Researcher: The target is a thiamine biosynthesis protein: MKITLNDEPFECPEAMTVETLLNQINRFQPGTALAINQTIIPHATWSQHQVQDGDDILLFQAIAGG

The starting nanobody, numbered sequentially, is: EVQLVESGGGLVQPGGSLRLSCAASGFTFNSGVVIGWVRRAPGKGEELVAYLRFRDGRTDYADSVKGRFTISADISKNTAYLQMNSLRVEDTAVYYCAKNKPISEPGLGHWGQGTLVTVSS

The two are predicted to dock like this:
């Protein structure tokens, strides 16, 4: 299964949820937000949202000022 | 060093308007940049409310704010904005500016202080 993360290709070897994907790439932590296929995916749905072949995922990190 | 500094929050009545600013330093708004606004309301988790992808100008909004909020940017000032109209009490939150981060880079961003928006009579 092939997807795009922040405009970079990424291969998922098996079906997984958004939460599982974020854990595997060490991004399931506070300050993380995302959109899939140009649609914002609420944090509350990550444990049930299945990543699909060809998904275009935008991953955001809040950056503290000073 | 990459920084995003939010400003423009305040106390406003329901139905009112505010414009938030996100002053960026340490990078420019080039084609690889995506800027978003994330909010944290009391008793709720983080919610991405809007983003702007500079590569193609694509924007999107959470359903809870569609038609009321508009994200924009002034590249010459290296600043992004969130125009919030028709504000509701449920929009009360601390608002944070966020930037995309390449997957290959280690570490996580930090939530700063943000800018507090209080919508109350």
């Amino acid at each position: 299964m092939k997807i795009t993360l922040n405009d970079e290709p990424f291969e998922c070897p098996e079906a997984m949820t958004v939460e599982t994907l974020l854990n595997q790439i060490n991004r399931f932590q506070p300050g993380t937000a995302l959109a899939i296929n140009q649609t914002i995916i609420p944090h509350a749905t990550w444990s049930q949202h299945q990543v699909q072949d060809g998904d275009d995922i935008l991953l955001f990190q809040a950056i503290a000022g000073g | 060093e990459v920084q995003l500094v939010e400003s423009g929050g305040g106390l406003v009545q329901p139905g009112g308007s505010l414009r938030l600013s996100c002053a960026a330093s340490g990078f420019t708004f080039n084609s690889g940049v995506v800027i978003g606004w994330v909010r944290r309301a009391p008793g709720k988790g983080e919610e991405l409310v809007a983003y702007l992808r500079f590569r193609d100008g694509r924007t999107d909004y959470a359903d809870s704010v569609k038609g009321r909020f508009t994200i924009s940017a002034d590249i010459s000032k290296n600043t992004a904005y969130l125009q919030m109209n028709s504000l509701r009490v449920e929009d009360t939150a601390v608002y944070y500016c966020a930037k995309n981060k390449p997957i290959s880079e280690p570490g996580l961003g930090h939530w700063g202080q943000g800018t507090l928006v209080t919508v109350s009579s």

Modeller: Every structure and effect described here comes from computational prediction, not measurement.

Researcher: What does Tyr51Asn/Asn100Ile do to the binder?

Modeller: Predicted affinity holds steady, so the starting design remains the template, the one we build on. In CDR2, Asn51 gives up tyrosine's packing against target Gln38 and Leu58, while Ile100 in CDR3 settles against target Leu58 and Phe60. The pose shifts, and the gain may offset the loss.

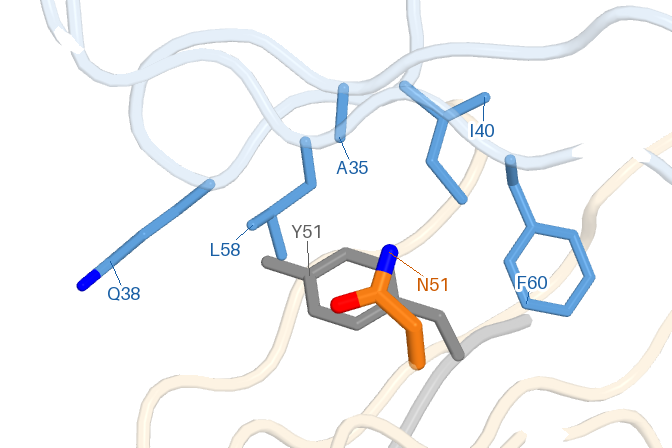
Tyr51Asn, with the old side chain gray, the new one orange, and target Ala35, Gln38, Ile40, Leu58 and Phe60 blue. Here and below, any dashes link polar atoms that lie close in one sampled model; only those that persist from model to model count as bonds in the text.

Researcher: How about Arg58Tyr/Lys101Ala?

Modeller: The pair is predicted to be harmless, but is not kept. Tyr58 still rests against target Gln38, without arginine's hydrogen bond. Ala101 retains the bond to target Asn6, which uses the binder's backbone and needs no lysine.

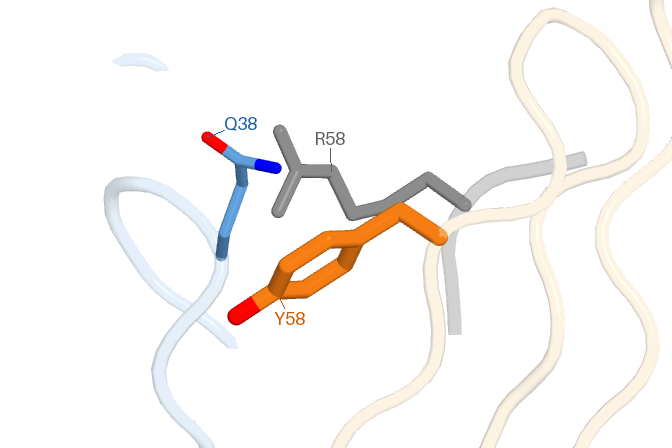
Arg58Tyr beside target Gln38.

Researcher: And reversing charges with Arg55Asp/Glu105Arg?

Modeller: Predicted binding is about the same, and the template stays. Binder position 55 trades a salt bridge with target Asp7 for a like-charge encounter, and binder Arg53 loses its bridge to target Asp56. Position 105 only grazes target Arg27 either way. The contacts don't explain this tolerance.

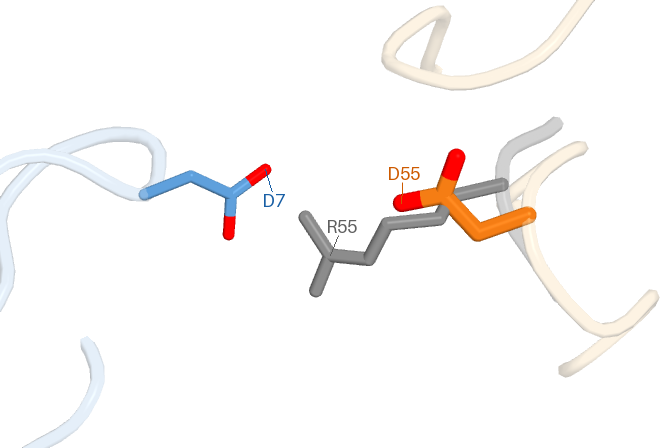
Arg55Asp beside target Asp7.

Researcher: What about Pro102Val/Gly107Gln in CDR3?

Modeller: It is an equally good predicted binder, so neither swap is adopted. Val102, like proline, only brushes the target. Gln107 adds a hydrogen bond to target Gln29, but binder Lys101 now lies near the similarly charged target Arg27, perhaps cancelling the benefit.

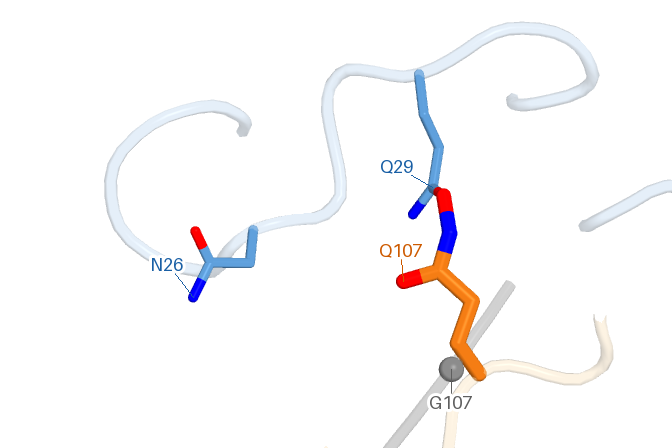
Gly107Gln with target Asn26 and Gln29.

Researcher: Does His110Tyr alone matter?

Modeller: It is predicted to be neutral and is left out. Histidine has no stable contact here, and tyrosine merely skims target Gln61 and Ile63. CDR2 gains hydrogen bonds to the target backbone, while binder Ile103 loses its bond to target Arg27.

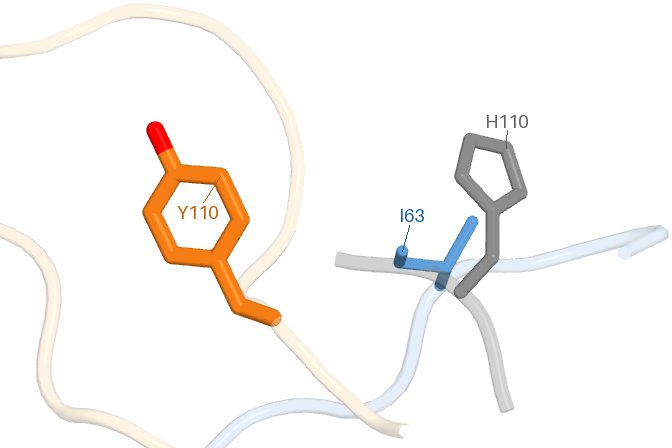
His110Tyr near target Ile63, with the old binder overlaid on the new pose.

Researcher: What happens with Arg55Asn/Arg58Gly?

Modeller: Predicted affinity hardly moves, leaving the template in place. The arginines' salt bridge to target Asp7 and contacts with target Gln38 vanish, while binder Asp60 gains a hydrogen bond to the backbone of target Ile40. Neither arginine seems essential in this setting.

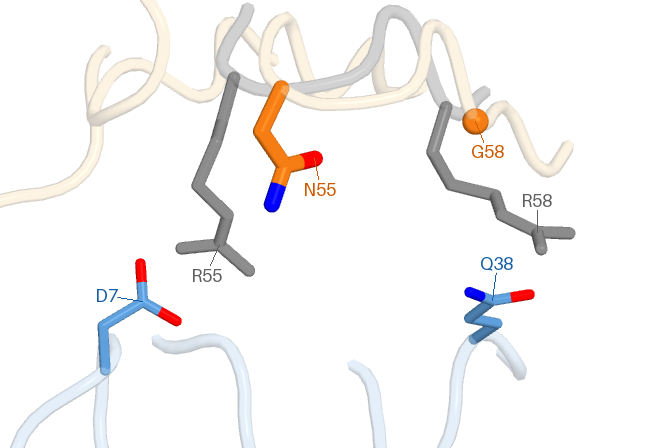
Arg55Asn/Arg58Gly with target Asp7 and Gln38.

Researcher: And Tyr51Ala/Ser104Arg?

Modeller: This variant is predicted to bind about as tightly, and is set aside. Ala51 cannot reach target Gln38 or Leu58 as tyrosine does, and position 104 stays peripheral. Binder Arg58 exchanges its hydrogen bond to target Gln38 for a salt bridge with target Asp56, which may compensate.

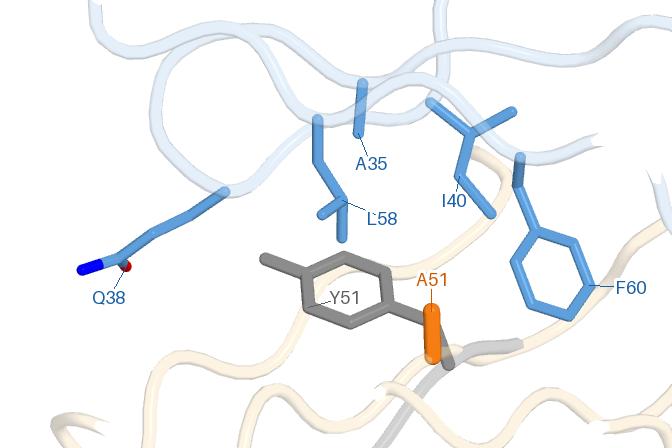
Tyr51Ala with target Ala35, Gln38, Ile40, Leu58 and Phe60.

Researcher: How does Arg53Met/Pro102Tyr fare?

Modeller: Predicted binding is level, so the template is unchanged. Uncharged Met53 forfeits the salt bridge to target Asp56. Tyr102 lies against target Asn6 and Glu8, where proline makes little contact, so the swaps may balance.

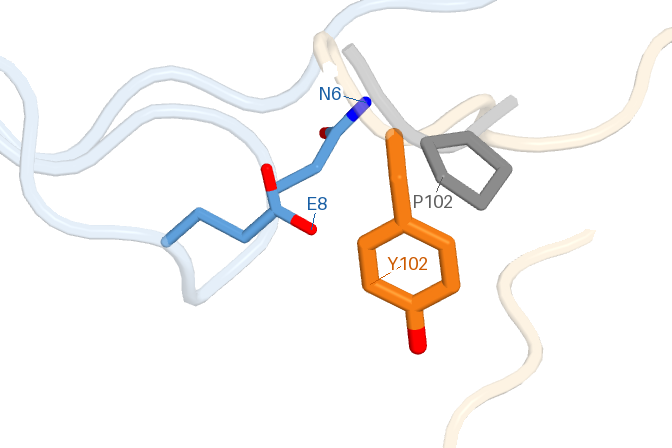
Pro102Tyr beside target Asn6 and Glu8.

Researcher: What about Lys101Tyr/Leu108Pro?

Modeller: Predicted affinity rises, and this becomes the template. Tyr101 keeps the backbone bond to target Asn6, and both new CDR3 residues pack against target Gln61 and Ile63, whereas Leu108 only brushes the surface. Their rings plausibly suit the nonpolar Ile63, though neither swap can be credited alone.

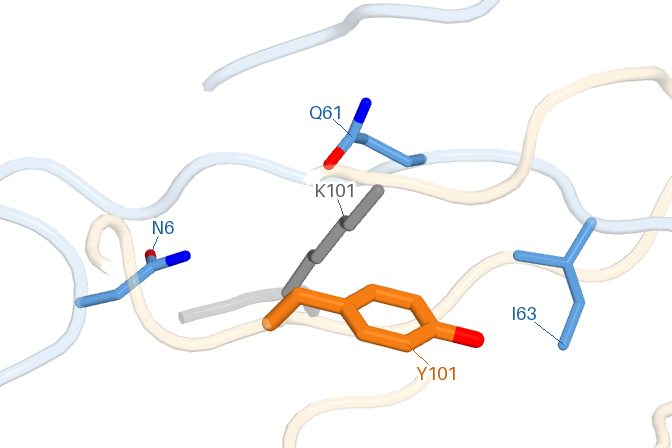
Lys101Tyr with target Asn6, Gln61 and Ile63.

Researcher: And Val34Ala, in CDR1?

Modeller: It is a far better predicted binder and takes over as template. Alanine touches target Leu58 and Phe60 just as valine does. Binder Asn100 now also meets that leucine, and framework Glu46 reaches target His43. The smaller side chain probably lets the binder sit more snugly on this hydrophobic strand.

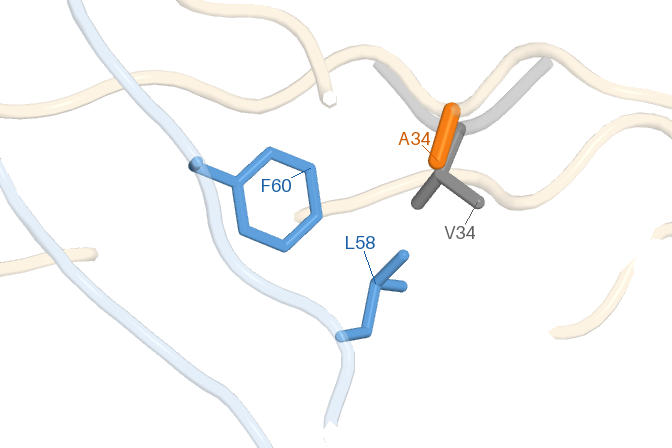
Val34Ala beside target Leu58 and Phe60.

Researcher: What if Tyr101Lys/Pro108Leu restores the earlier residues?

Modeller: That is predicted to be harmful, so Tyr101 and Pro108 stay. Lys101 still contacts target Asn6 and Gln61, and Leu108 turns to target Gln29, but neither covers target Ile63. Binder Lys99 picks up that contact, apparently without making up the difference.

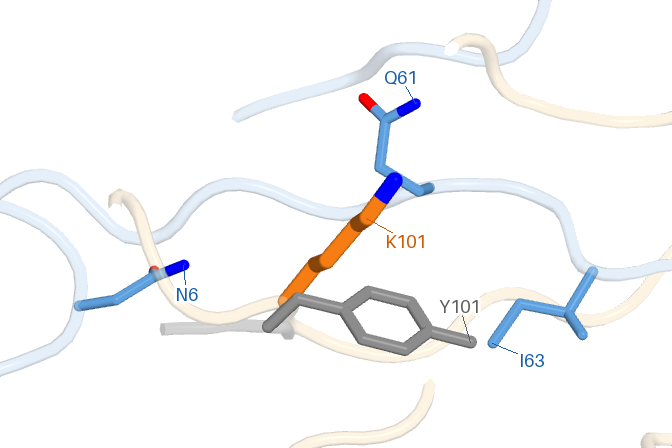
Tyr101Lys with target Asn6, Gln61 and Ile63.

Researcher: How about Arg55Tyr/Lys99Ile?

Modeller: Predicted affinity falls, and the pair is dropped. Tyr55 loses the salt bridge to target Asp7. Ile99 keeps the backbone pairing with target Gln61 and adds contact with target Ile63, but binder Tyr101 leaves that glutamine and binder Ile103 loses a backbone bond to target Glu8. Since earlier variants tolerate losing Arg55, a disturbed CDR3 may be responsible.

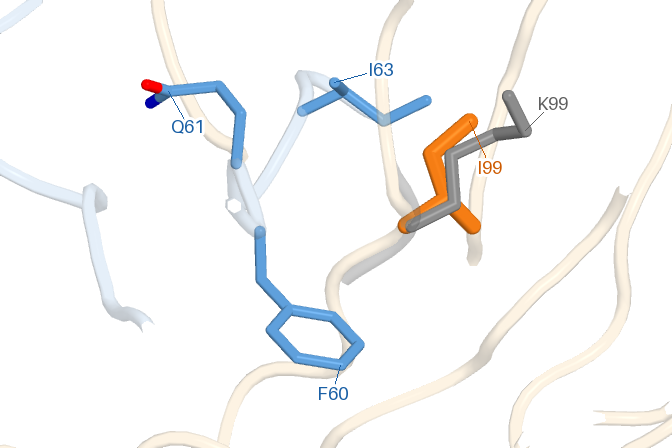
Lys99Ile with target Phe60, Gln61 and Ile63.

Researcher: What does Arg58Ser/Pro108Thr do?

Modeller: It is predicted to bind more tightly and becomes the template. Ser58 touches target Gln38 without arginine's hydrogen bond, and Thr108 largely gives up proline's packing on target Gln61 and Ile63. The benefit may be indirect: binder Arg53 gains contact with target Leu58, binder Arg55 bridges to target Asp56, and binder Asp60 meets target Thr39.

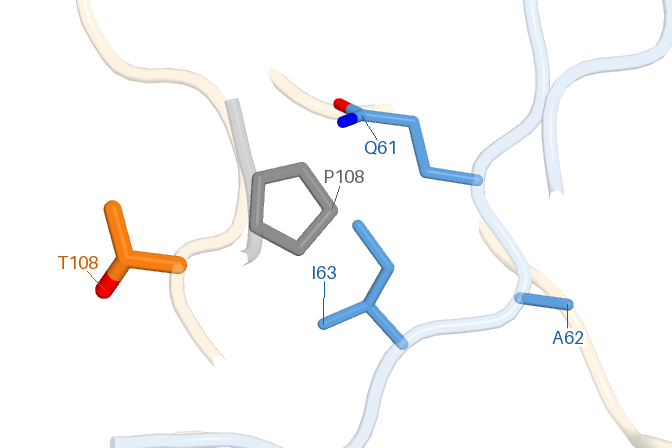
Pro108Thr with target Gln61, Ala62 and Ile63.

Researcher: And Arg53Lys/Ile103Tyr?

Modeller: Predicted affinity falls sharply, so the template stands. Lys53 keeps the salt bridge to target Asp7, but both it and binder Arg55 lose target Asp56. Tyr103 adds packing against target Phe10 and Ile25, yet loses the backbone bond to target Glu8. The extra hydrophobic contact seemingly cannot replace those polar links.

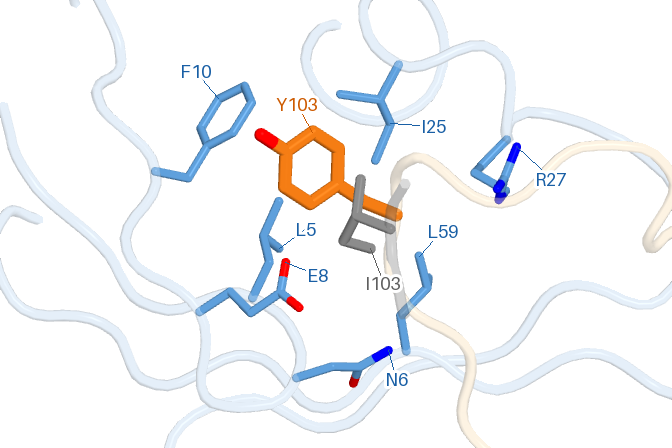
Ile103Tyr amid target residues including Leu5, Glu8, Phe10, Ile25 and Arg27.

Researcher: What about Ala34Asp/Tyr51Leu?

Modeller: This is a much poorer predicted binder and is discarded. Asp34 puts a charge against the nonpolar target Leu58 and Phe60, which is probably costly. Leu51 retains target Ile40 and Phe60, but loses tyrosine's contacts with target Ala35, Gln38 and Leu58, including a hydrogen bond to the Gln38 backbone. Either swap could account for the drop.

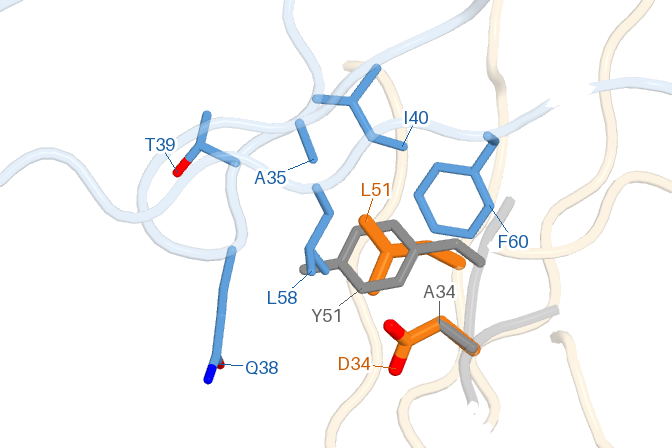
Ala34Asp/Tyr51Leu with target Ala35, Gln38, Thr39, Ile40, Leu58 and Phe60.

Researcher: How does Ala34Ile/Ser104Arg compare?

Modeller: It is predicted to bind far more weakly and is not kept. Ile34 still meets target Leu58 and Phe60, and position 104 still only grazes target Glu8. However, framework contacts with target Pro30 and Gly66 disappear, as does binder Arg55's bridge to target Asp56. Ser104Arg appears earlier in a neutral variant, and alanine outperforms valine, so bulk at position 34 is the likelier cause.

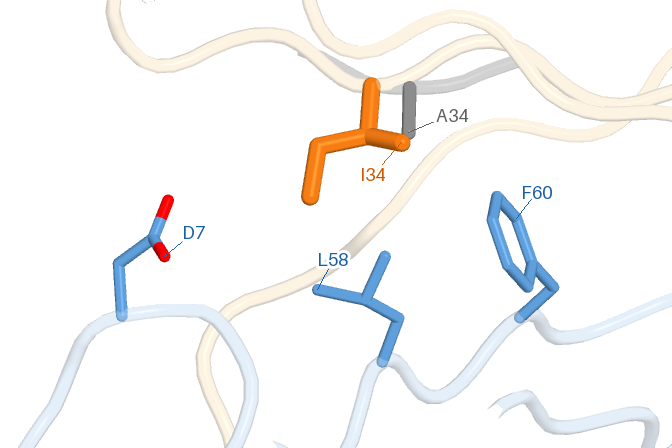
Ala34Ile with target Asp7, Leu58 and Phe60.

Researcher: And Pro102Gly/Ile103Pro?

Modeller: The pair is predicted to be very harmful, so the template holds. Gly102 remains marginal to the interface. Pro103 keeps contact with target Leu5 and Arg27 but loses the backbone bond to target Glu8, consistent with proline's lack of an amide hydrogen. Glycine may also loosen the loop.

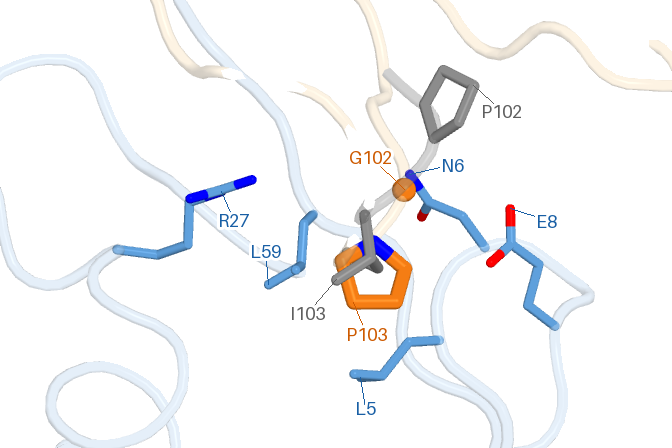
Pro102Gly/Ile103Pro with target Leu5, Asn6, Glu8, Arg27 and Leu59.

Researcher: What happens with Pro106Gln/His110Tyr?

Modeller: It is a poorer predicted binder, and neither swap is retained. Gln106 loses proline's packing against target Arg27, while Tyr110 preserves the backbone pairing with target Ala64. Binder Glu1 also leaves target Gly66. His110Tyr alone is neutral in the starting design, which tentatively points to position 106.

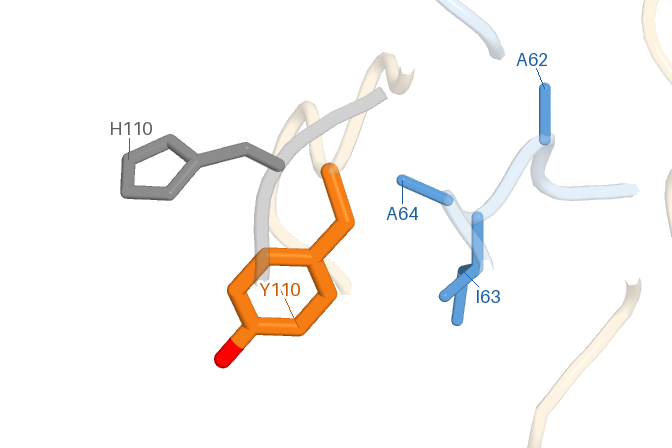
His110Tyr with target Ala62, Ile63 and Ala64.

Researcher: Which design comes out best overall?

Modeller: The one carrying Val34Ala/Arg58Ser/Lys101Tyr/Leu108Thr, a far better predicted binder than the start, with a confidently modelled interface: EVQLVESGGGLVQPGGSLRLSCAASGFTFNSGVAIGWVRRAPGKGEELVAYLRFRDGSTDYADSVKGRFTISADISKNTAYLQMNSLRVEDTAVYYCAKNYPISEPGTGHWGQGTLVTVSS

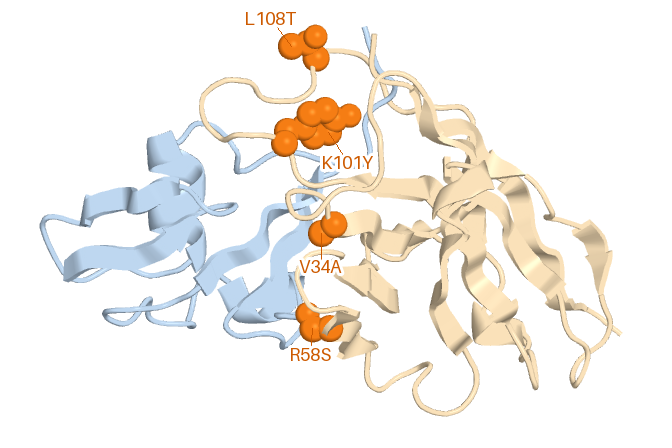
The whole final complex, with the target pale blue, the binder pale orange and side chains that differ from the start as orange spheres.

Researcher: So what does this target want from a binder?

Modeller: The predictions favor a close, nonpolar fit over target Leu58 and Phe60. The clearest preference is for a small alanine at binder position 34, with Leu48 and Ala98 sharing that surface and Tyr51 supplying broad aromatic contact. Nearby, binder Arg53 and Arg55 complement the acidic target Asp7 and Asp56, although the starting design tolerates losing either arginine or Tyr51. Serine suffices at binder position 58.

In CDR3, they favor Tyr101 against target Gln61, Ile103 against target Leu5 and Pro106 against target Arg27, along with backbone hydrogen bonds from positions 99, 101, 103 and 110. These side-chain preferences come from paired swaps and are less certain. The predictions argue against bulk or negative charge at binder position 34, and against changes that cost position 103 its backbone bond to target Glu8, even when they add packing.